Mutating a nanobody against the ribonuclease VapC

The target is the bacterial ribonuclease VapC: MLVLDTHVAVWWAGDPRRLGRAARARLAAAERLGIPAIVFWEIALLVRKRKLDLGMPVSAWTQAIQTVPRVEALPLTPEIAVRADELEMHHDPADRFIVATALRHGAPLVSKDRLMRSLRFVETIW

The starting binder is a nanobody, numbered sequentially along its chain rather than by an antibody scheme: QVQLQESGGGLVQAGGSLRLSCAASGSIADATFVGWYRQAPGKQREFVAISTGTIPWAAGSVKGRFTISRDNAKNTVYLQMNSLEPEDTAVYYCNVGLGGRRYWGQGTQVTVSA

A model of the two together, with the target as the first chain:
């Protein structure tokens, strides 16, 4: 499984050319692509703020992405939420939930974000 | 900047088919999405179908009946509409997401008679 952060999920679904070459190759080969539940909230927020245009309603995008083979939404469980607070990392709540989700599944995180890629306790791909 | 022009609309009987075309004035190869919306008289413009790099998707009301496609070499987007119903009567608008902006065509009328 690979876990996708918010920008990677958007780029993979809409404009894969914006992905790093290694990330694109790994995403194409992976058996399972996990999207943390918090990512859907971030996408909705970006669309509402007019920082992101999906070309379709957010509700339709959420349904569409979950019909793509290998894609699964990963729930934000109480265990993940507690783990997210314990992580020694920057304090952005969404980033903490994304990293804790990746750790819960024992999965690499696909991210371009420099702060995420600097973390020593999670494997990142870009 | 790209300009979009739809064609292929017209009058058709229920159960019939139409193919809409949307010609772009420039390259759409780098478009993040291509899509179709429609607007019936007195209603808001509503989503019909989209194609991205990874997702083809159609609205529930037209799923299985309408198929979006594109030909990047011809800078053209298509909407194949099958099993047309009177409720599909609307002006159909092509749209393209390119360079962080969304572009719209002028629309083509589709009228489905009972």
């Amino acid at each position: 499984m690979l876990v996708l952060d918010t920008h990677v999920a958007v780029w993979w679904a809409g404009d894969p050319r914006r992905l790093g070459r290694a990330a694109r190759a790994r995403l194409a080969a992976a058996e399972r692509l996990g999207i943390p539940a918090i990512v859907f909230w971030e996408i909705a927020l970006l669309v509402r703020k007019r920082k992101l245009d999906l070309g379709m309603p957010v509700s339709a995008w959420t349904q569409a992405i979950q019909t793509v083979p290998r894609v699964e939404a990963l729930p934000l469980t109480p265990e993940i939420a507690v783990r997210a607070d314990e992580l020694e990392m920057h304090h952005d709540p969404a980033d903490r939930f994304i990293v804790a989700t990746a750790l819960r599944h024992g999965a690499p995180l696909v991210s371009k974000d420099r702060l995420m890629r600097s973390l020593r306790f999670v494997e990142t791909i870009w | 900047q790209v300009q979009l022009q739809e064609s292929g609309g017209g009058l058709v009987q229920a159960g019939g088919s139409l193919r809409l075309s949307c010609a772009a004035s420039g390259s759409i190869a780098d478009a993040t999405f291509v899509g179709w919306y429609r607007q019936a008289p007195g209603k808001q413009r509503e989503f019909v179908a989209i194609s991205t790099g990874t997702i083809p998707w159609a609205a529930g009301s037209v799923k299985g009946r309408f198929t979006i496609s594109r030909d990047n070499a011809k800078n053209t987007v298509y909407l194949q509409m099958n099993s047309l119903e009177p409720e599909d009567t609307a002006v159909y608008y092509c749209n393209v997401g390119l360079g962080g902006r969304r572009y719209w065509g002028q629309g083509t009328q589709v009228t489905v008679s009972a």

All structures here are computed models, and the binding outcomes drawn from them are predictions, not measurements.

The first variant carries W57A, in the binder's CDR2. Of the two, starting design and variant, neither is predicted to be the better binder. Trp57 lies against the target's Met56 and the helical residues Gln63, Ala64 and Thr67, whereas alanine only grazes Met56 and Ala64. The binder's framework Phe47 gains a contact with target Ala60, which may offset the loss. The starting design remains the current lead.

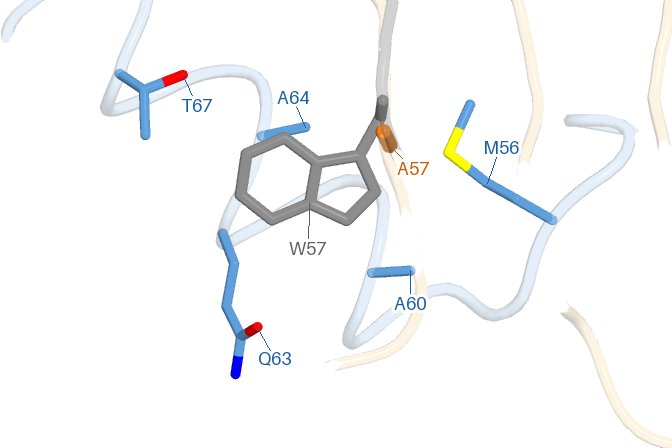
W57A near target Met56, Ala60, Gln63, Ala64 and Thr67, with the old side chain gray, the new one orange and target residues blue. The close-ups each come from a single predicted structure, whose polar contacts are dashed; the discussion ignores those that don't recur across predictions.

The next mutation, I50L in CDR2, seems to hurt predicted binding badly. Ile50 rests on Gly55 and Met56 in a target loop, but with leucine the complex cannot be modeled with confidence, so there are no new contacts to compare. The two side chains are isomers that branch at different carbons, which suggests that shape matters here as well as hydrophobicity. Ile50 stays.

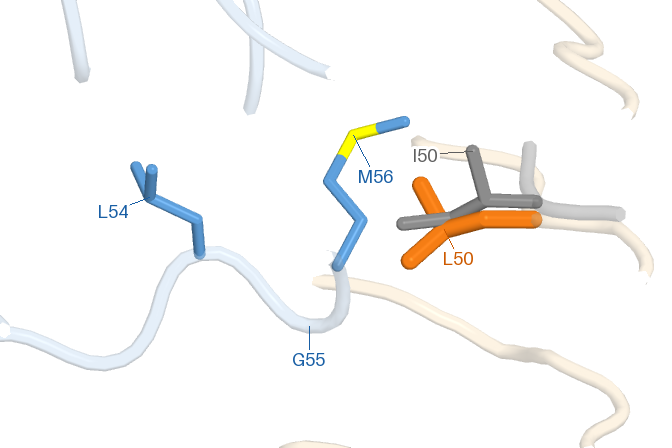
I50L beside target Leu54, Gly55 and Met56.

In CDR1, F33Y is predicted to enhance affinity. Phe33 covers the target's loop residues Asp53, Leu54 and Gly55. Tyrosine preserves that packing and adds a hydrogen bond to Asp53. A phenolic hydroxyl is a good donor for a carboxylate, so the likely benefit is a polar contact gained without giving up the ring. This variant becomes the current lead.

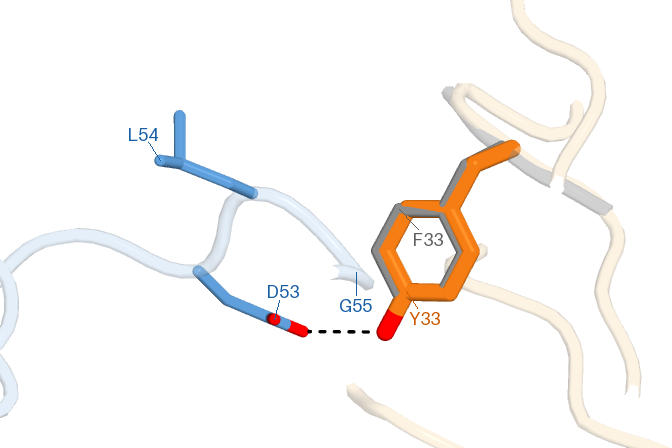
F33Y beside target Asp53, Leu54 and Gly55.

Together, T32E in CDR1 and T54S in CDR2 are expected to weaken the complex greatly. Binder Thr32 touches target Asp15, while glutamate only brushes Gly14, perhaps because like charges repel. Ser54 keeps threonine's hydrogen bonds to the backbone of target Trp12 and Ala13 but, lacking the methyl group, no longer packs against Trp12 or Val68. Binder Ile55 also loses target Ala64. Either mutation could be responsible, and neither is kept.

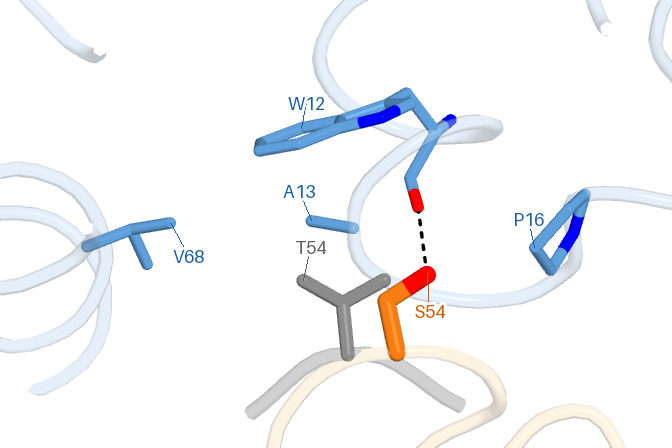
T54S among target Trp12, Ala13, Pro16 and Val68.

For D30G in CDR1, predicted binding holds steady. Binder Asp30 lies against target Arg17, forming both a salt bridge and a backbone hydrogen bond with it. Glycine retains only the backbone bond. The salt bridge appears to be worth little, as is common when water competes for both charges. The current lead is unchanged.

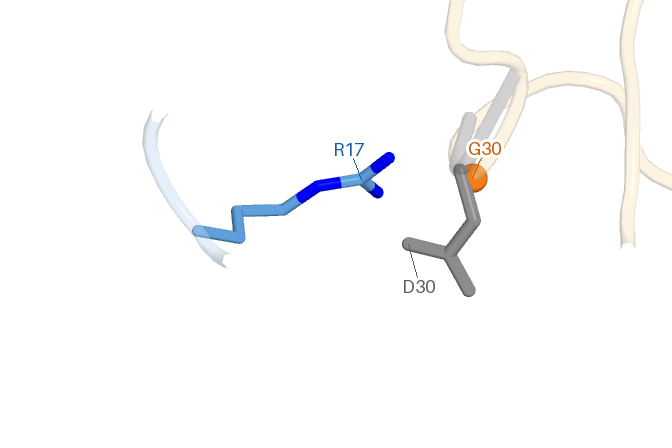
D30G opposite target Arg17.

Between the current lead and the A29G variant, also in CDR1, the predictions favor neither. In the current lead, Ala29 makes only glancing contact with target Arg17, and glycine does the same. Its methyl group seems to contribute little to the interface, and the mutation is not adopted.

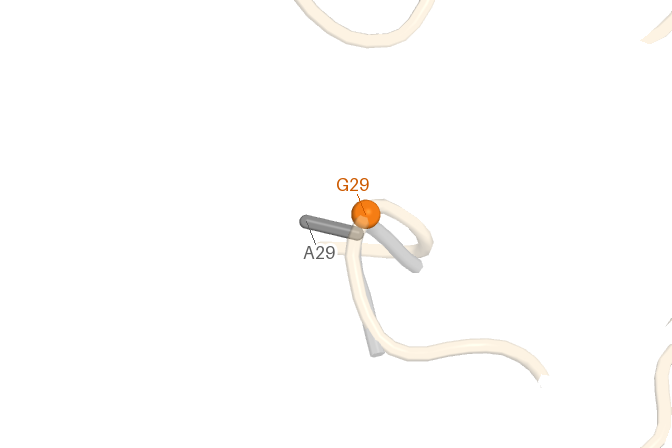
A29G, with no target residue close enough to be drawn.

R102K, in CDR3, looks harmful to predicted binding. Both arginine and lysine form a salt bridge with target Asp53, so the contacts do not explain the difference. One possibility is that the flat guanidinium group, with its several hydrogen bond donors, engages the carboxylate better than a single amino group. Arg102 is retained.

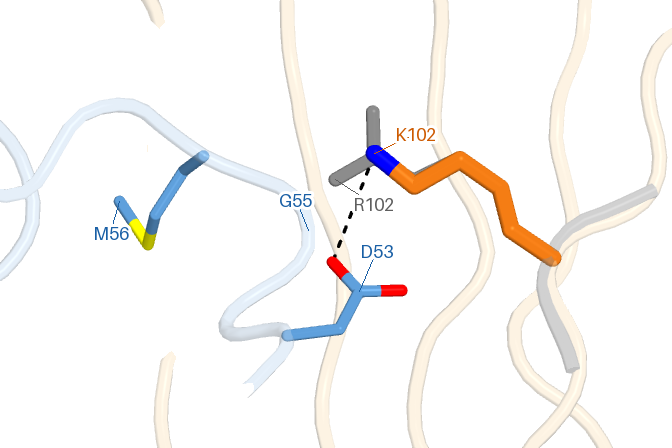
R102K near target Asp53, Gly55 and Met56.

Pairing T32S with I50A is predicted to reduce affinity. Ser32 gives up the contact with target Asp15 and just reaches Gly14, while Ala50 keeps target Met56 but loses Gly55. The binder's Thr52, Ile55 and Trp57 gain contacts with target Met56, Val68 and Ala60, respectively. However, framework Tyr37 loses its hydrogen bond to the target's Gly55 backbone, and binder Asp30 loses its packing and backbone bond with Arg17. Such scattered changes suggest that the binder has shifted, though this variant cannot show which mutation moves it. Both are discarded.

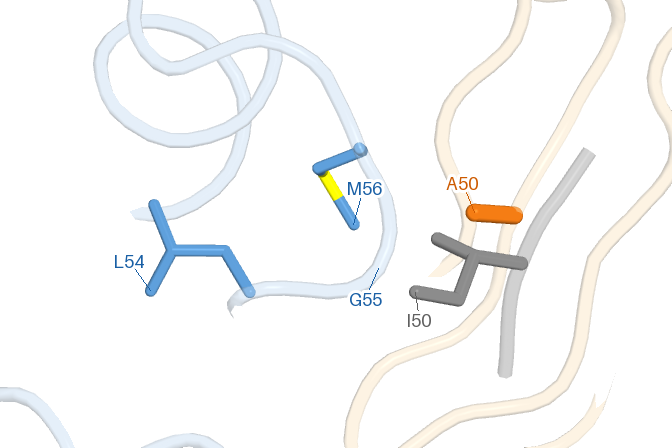
I50A beside target Leu54, Gly55 and Met56.

T54V is expected to strengthen the complex. Binder Thr54 hydrogen bonds to the backbone of target Trp12 and Ala13, and packs against both residues and Val68. Valine, nearly the same shape with a methyl in place of the hydroxyl, loses the bonds but keeps all the packing. Nearby, binder Thr32 moves from target Asp15 to Gly14, and binder Ile55 leaves Ala13. This largely nonpolar patch apparently values hydrophobic contact above the hydrogen bonds, which may not repay the cost of stripping water from a hydroxyl. The variant, carrying F33Y and T54V, is now the current lead.

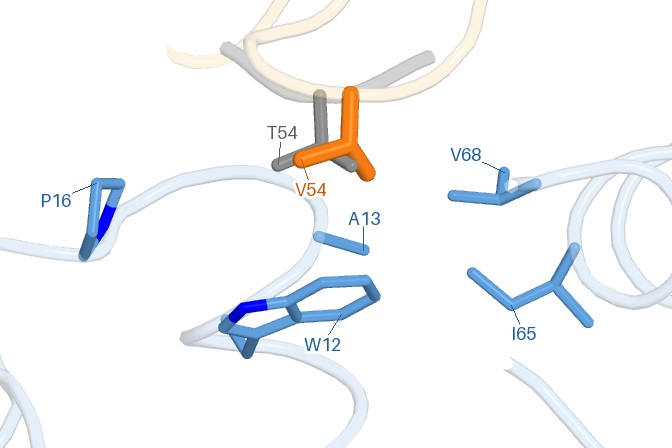
T54V among target Trp12, Ala13, Pro16, Ile65 and Val68.

With G53Y in CDR2, modeled binding stays about level. Binder Gly53 scarcely meets target Ala13, whereas tyrosine lies against Gly14 and Pro16 and forms a backbone hydrogen bond with Ala13. Binder Val54 also bonds to the Ala13 backbone, and Thr32 regains target Asp15. The position evidently has room for a ring, but the contacts do not reveal why these additions bring no benefit. The mutation is left out.

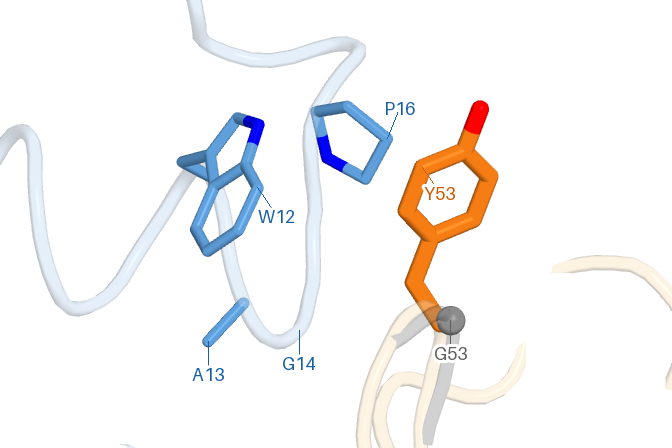
G53Y near target Trp12, Ala13, Gly14 and Pro16.

Comparing the D30N variant with the current lead, neither emerges as the stronger predicted binder. Asparagine resembles aspartate in size but has no charge, and the salt bridge, packing and backbone bond with target Arg17 dwindle to a faint touch. As with glycine, the result suggests that this charge pair is dispensable. Asp30 remains.

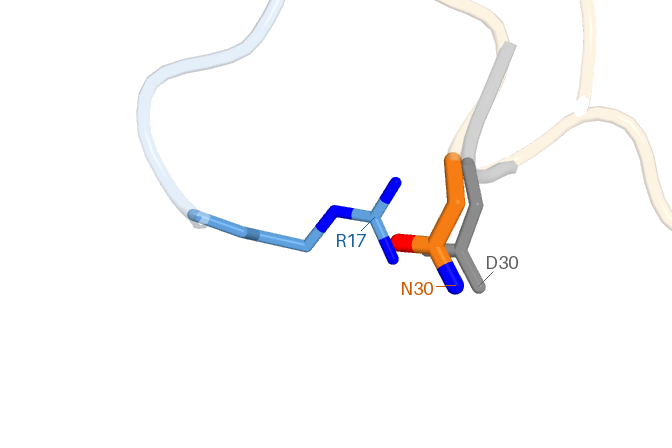
D30N opposite target Arg17.

Two CDR2 mutations, G53P and P56I, together seem to help predicted binding. Where glycine hardly reached target Ala13, binder Pro53 sits against the helical residues Gly14 and Pro16. Binder position 56 has no lasting target contact as either proline or isoleucine. Proline restricts the backbone, so moving it along the loop may favor the bound conformation as well as add nonpolar contact. Neither mutation is tested alone, so the gain belongs to the pair, and both enter the current lead.

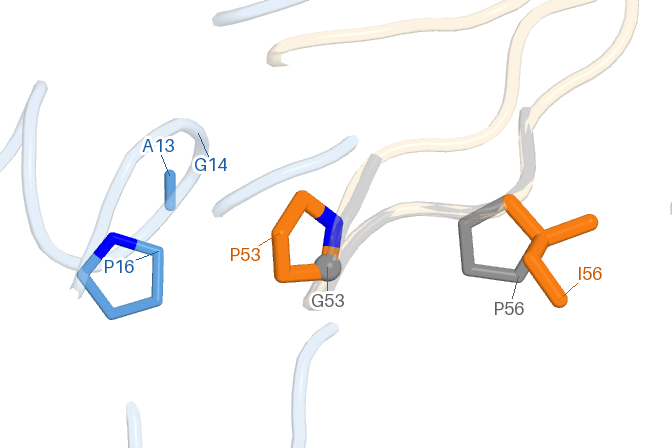
G53P and P56I, with target Ala13, Gly14 and Pro16.

The combination of D30G and Y33F is predicted to be affinity-neutral. Gly30 loses the salt bridge and most contact with target Arg17. Phe33 still covers target Asp53, Leu54 and Gly55 but cannot hydrogen bond to Asp53, while binder Arg102 gains a contact with Gly55. Given the earlier advantage of tyrosine, a loss might be anticipated. Its hydroxyl may matter less in this background, or other changes may compensate. The current lead keeps Asp30 and Tyr33.

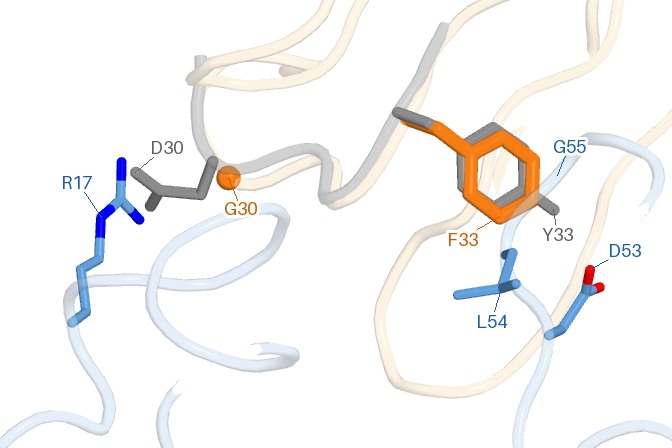
Y33F and D30G, with target Arg17, Asp53, Leu54 and Gly55.

D30Y together with I55T is expected to loosen the complex. Tyr30 still leans on target Arg17, without the salt bridge. In CDR2, Ile55 fits against Trp61, Ala64 and Ile65 on a target helix, whereas the smaller, polar threonine only skims Ala64, Thr67 and Val68. Binder Thr52 also loses its hydrogen bond to the target's Ala13 backbone. Since position 30 has tolerated other substitutions, lost hydrophobic packing at 55 is the likelier cause, although it is not isolated. Neither mutation is carried forward.

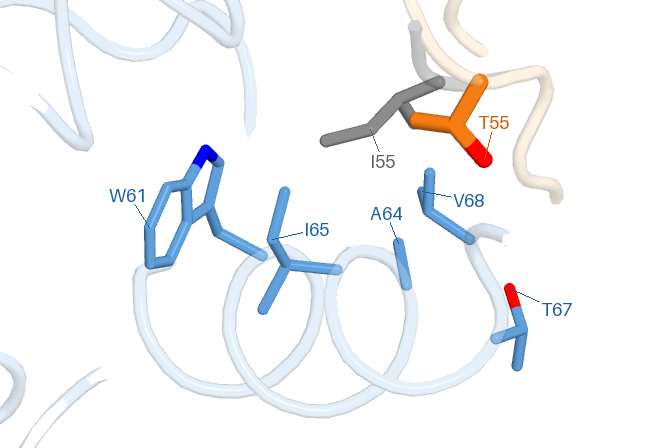
I55T near target Trp61, Ala64, Ile65, Thr67 and Val68.

For I55Y with W57M, predicted binding is far lower. Binder Tyr55 contacts target Met56, Ala64, Ile65 and Val68, and trades isoleucine's packing against Trp61 for a hydrogen bond. Binder Met57 keeps target Met56 and Ala64 and adds Ala60, but loses Gln63 and Thr67. Contacts remain plentiful and do not readily explain so large a drop. Because alanine was tolerated at 57, a poor fit of the bulky, polar-tipped ring at 55 is plausible but unproven. The current lead stands.

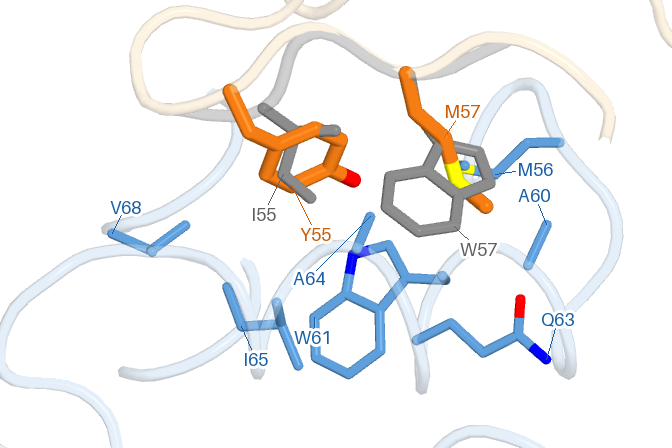
I55Y and W57M, with target Met56, Ala60, Trp61, Gln63, Ala64, Ile65 and Val68.

Set against the Y33K variant, the current lead is the better predicted binder. Lysine might seem a natural partner for target Asp53, yet it bonds to that residue's backbone without forming a salt bridge. It touches target Gly14 and abandons tyrosine's packing across Asp53, Leu54 and Gly55. Binder Thr32 exchanges packing on Gly14 for a hydrogen bond to its backbone, and binder Ile55 gains target Met56. The aromatic face shared by tyrosine and phenylalanine is probably what lysine fails to replace, and Tyr33 is kept.

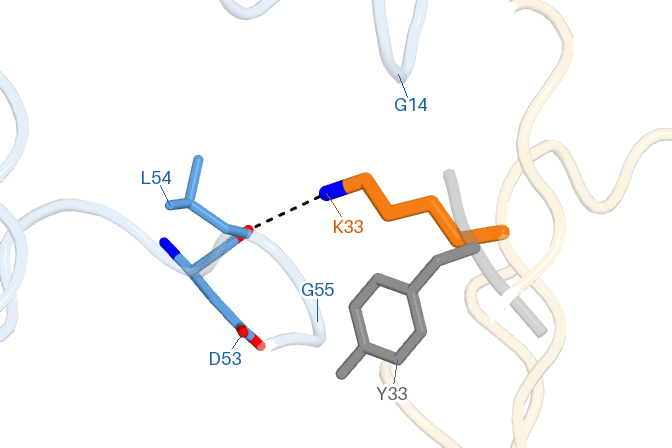
Y33K near target Gly14, Asp53, Leu54 and Gly55.

On its own, T32S appears neutral for predicted binding. Binder Thr32 rests on target Gly14, and serine only lightly touches Gly14 and Asp15, so the methyl group seems expendable. This points to I50A as the likelier source of the loss when the two were combined, although the background has since changed. Thr32 stays in the current lead.

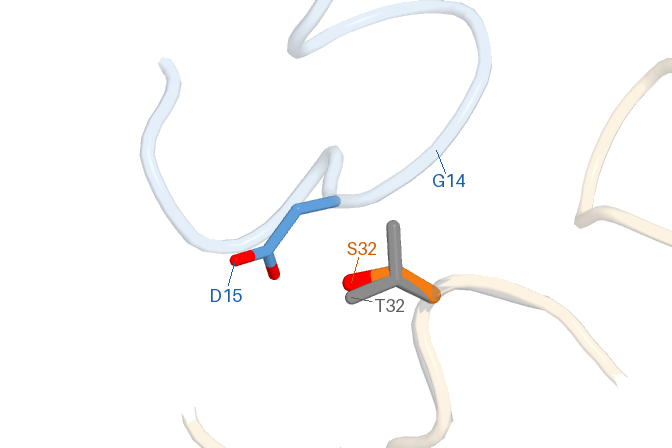
T32S beside target Gly14 and Asp15.

I55R combined with W57F is computed to lower affinity. Binder Arg55 leaves target Trp61, Ala64 and Ile65 for Trp12, Ala13 and Val68, bonding to the Ala13 backbone. Phe57 holds target Met56 and Ala64 but loses Gln63 and Thr67. Binder Thr52 shifts from target Ala13 to Gly14 and Phe47 gains Ala60, while Asp30 and Thr32 lose their packing. A charged side chain is probably unsuited to isoleucine's hydrophobic site, though W57F may contribute. Both mutations are dropped.

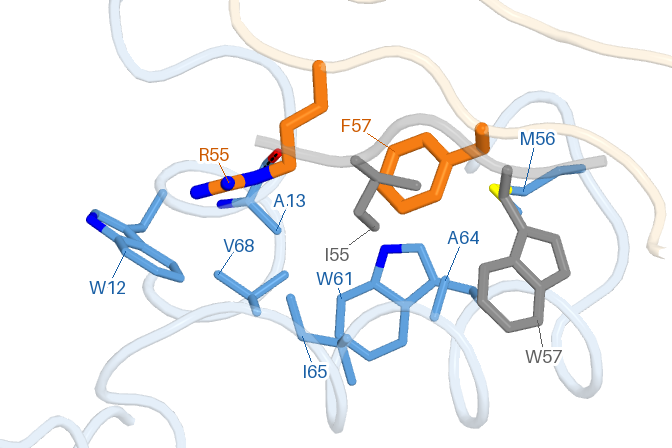
W57F and I55R, with target Trp12, Ala13, Met56, Trp61, Ala64, Ile65 and Val68.

T32F with V54Y is expected to give a weaker complex. Binder Phe32 extends threonine's contact with target Gly14 to Val10 and Asp15, while Tyr54 meets the same Trp12 and Ala13 as valine. No packing partner is lost, so the contacts leave the result unexplained. Crowding by one or both rings is a possibility. The current lead is retained.

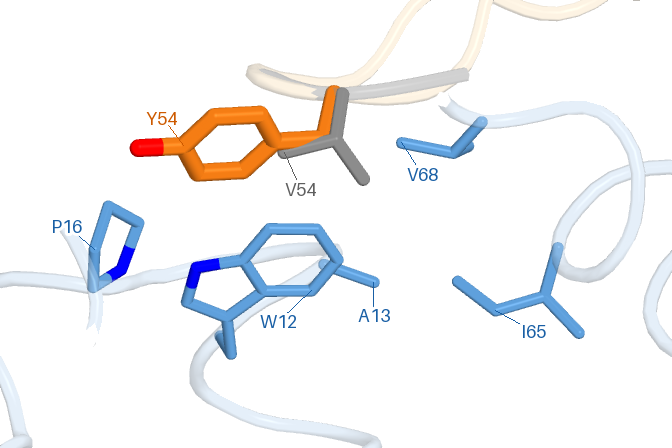
V54Y among target Trp12, Ala13, Pro16, Ile65 and Val68.

The best design overall carries F33Y, G53P, T54V and P56I. Its interface is modeled with confidence, and it is predicted to bind far better than the starting nanobody. Its sequence is: QVQLQESGGGLVQAGGSLRLSCAASGSIADATYVGWYRQAPGKQREFVAISTPVIIWAAGSVKGRFTISRDNAKNTVYLQMNSLEPEDTAVYYCNVGLGGRRYWGQGTQVTVSA

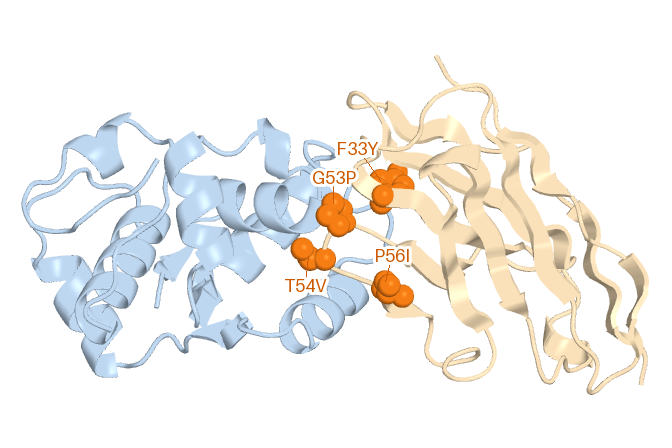
The final complex, with the target pale blue, the binder pale orange and the side chains that differ from the start shown as orange spheres.

The predictions favor a binder that covers the target loop from Asp53 to Pro57 and fits compact nonpolar side chains against the neighboring helices. At the loop, they favor an aromatic residue at binder position 33, with tyrosine helpful in one background, arginine at 102 to pair with target Asp53, and isoleucine at 50 against target Gly55 and Met56. Framework Tyr37 and Phe47 also contact this loop, but are never mutated.

At the helices, the predictions favor binder Val54 against target Trp12 and Ala13, and binder Pro53 against Gly14 and Pro16, the latter supported only together with Ile56. Binder Ile55 appears well suited to target Trp61, Ala64 and Ile65, since every variant that replaces it fares worse, although each carries a second mutation. Binder positions 29, 30 and 57 tolerate smaller side chains, as 32 does serine.

The changes disfavored by the predictions are leucine and probably alanine at binder position 50, and lysine at 33 or 102. With less certainty, they also argue against polar or charged residues at 55, glutamate at 32 or serine at 54, and large rings at 32 and 54. For this target, a close fit appears to matter more than extra contacts.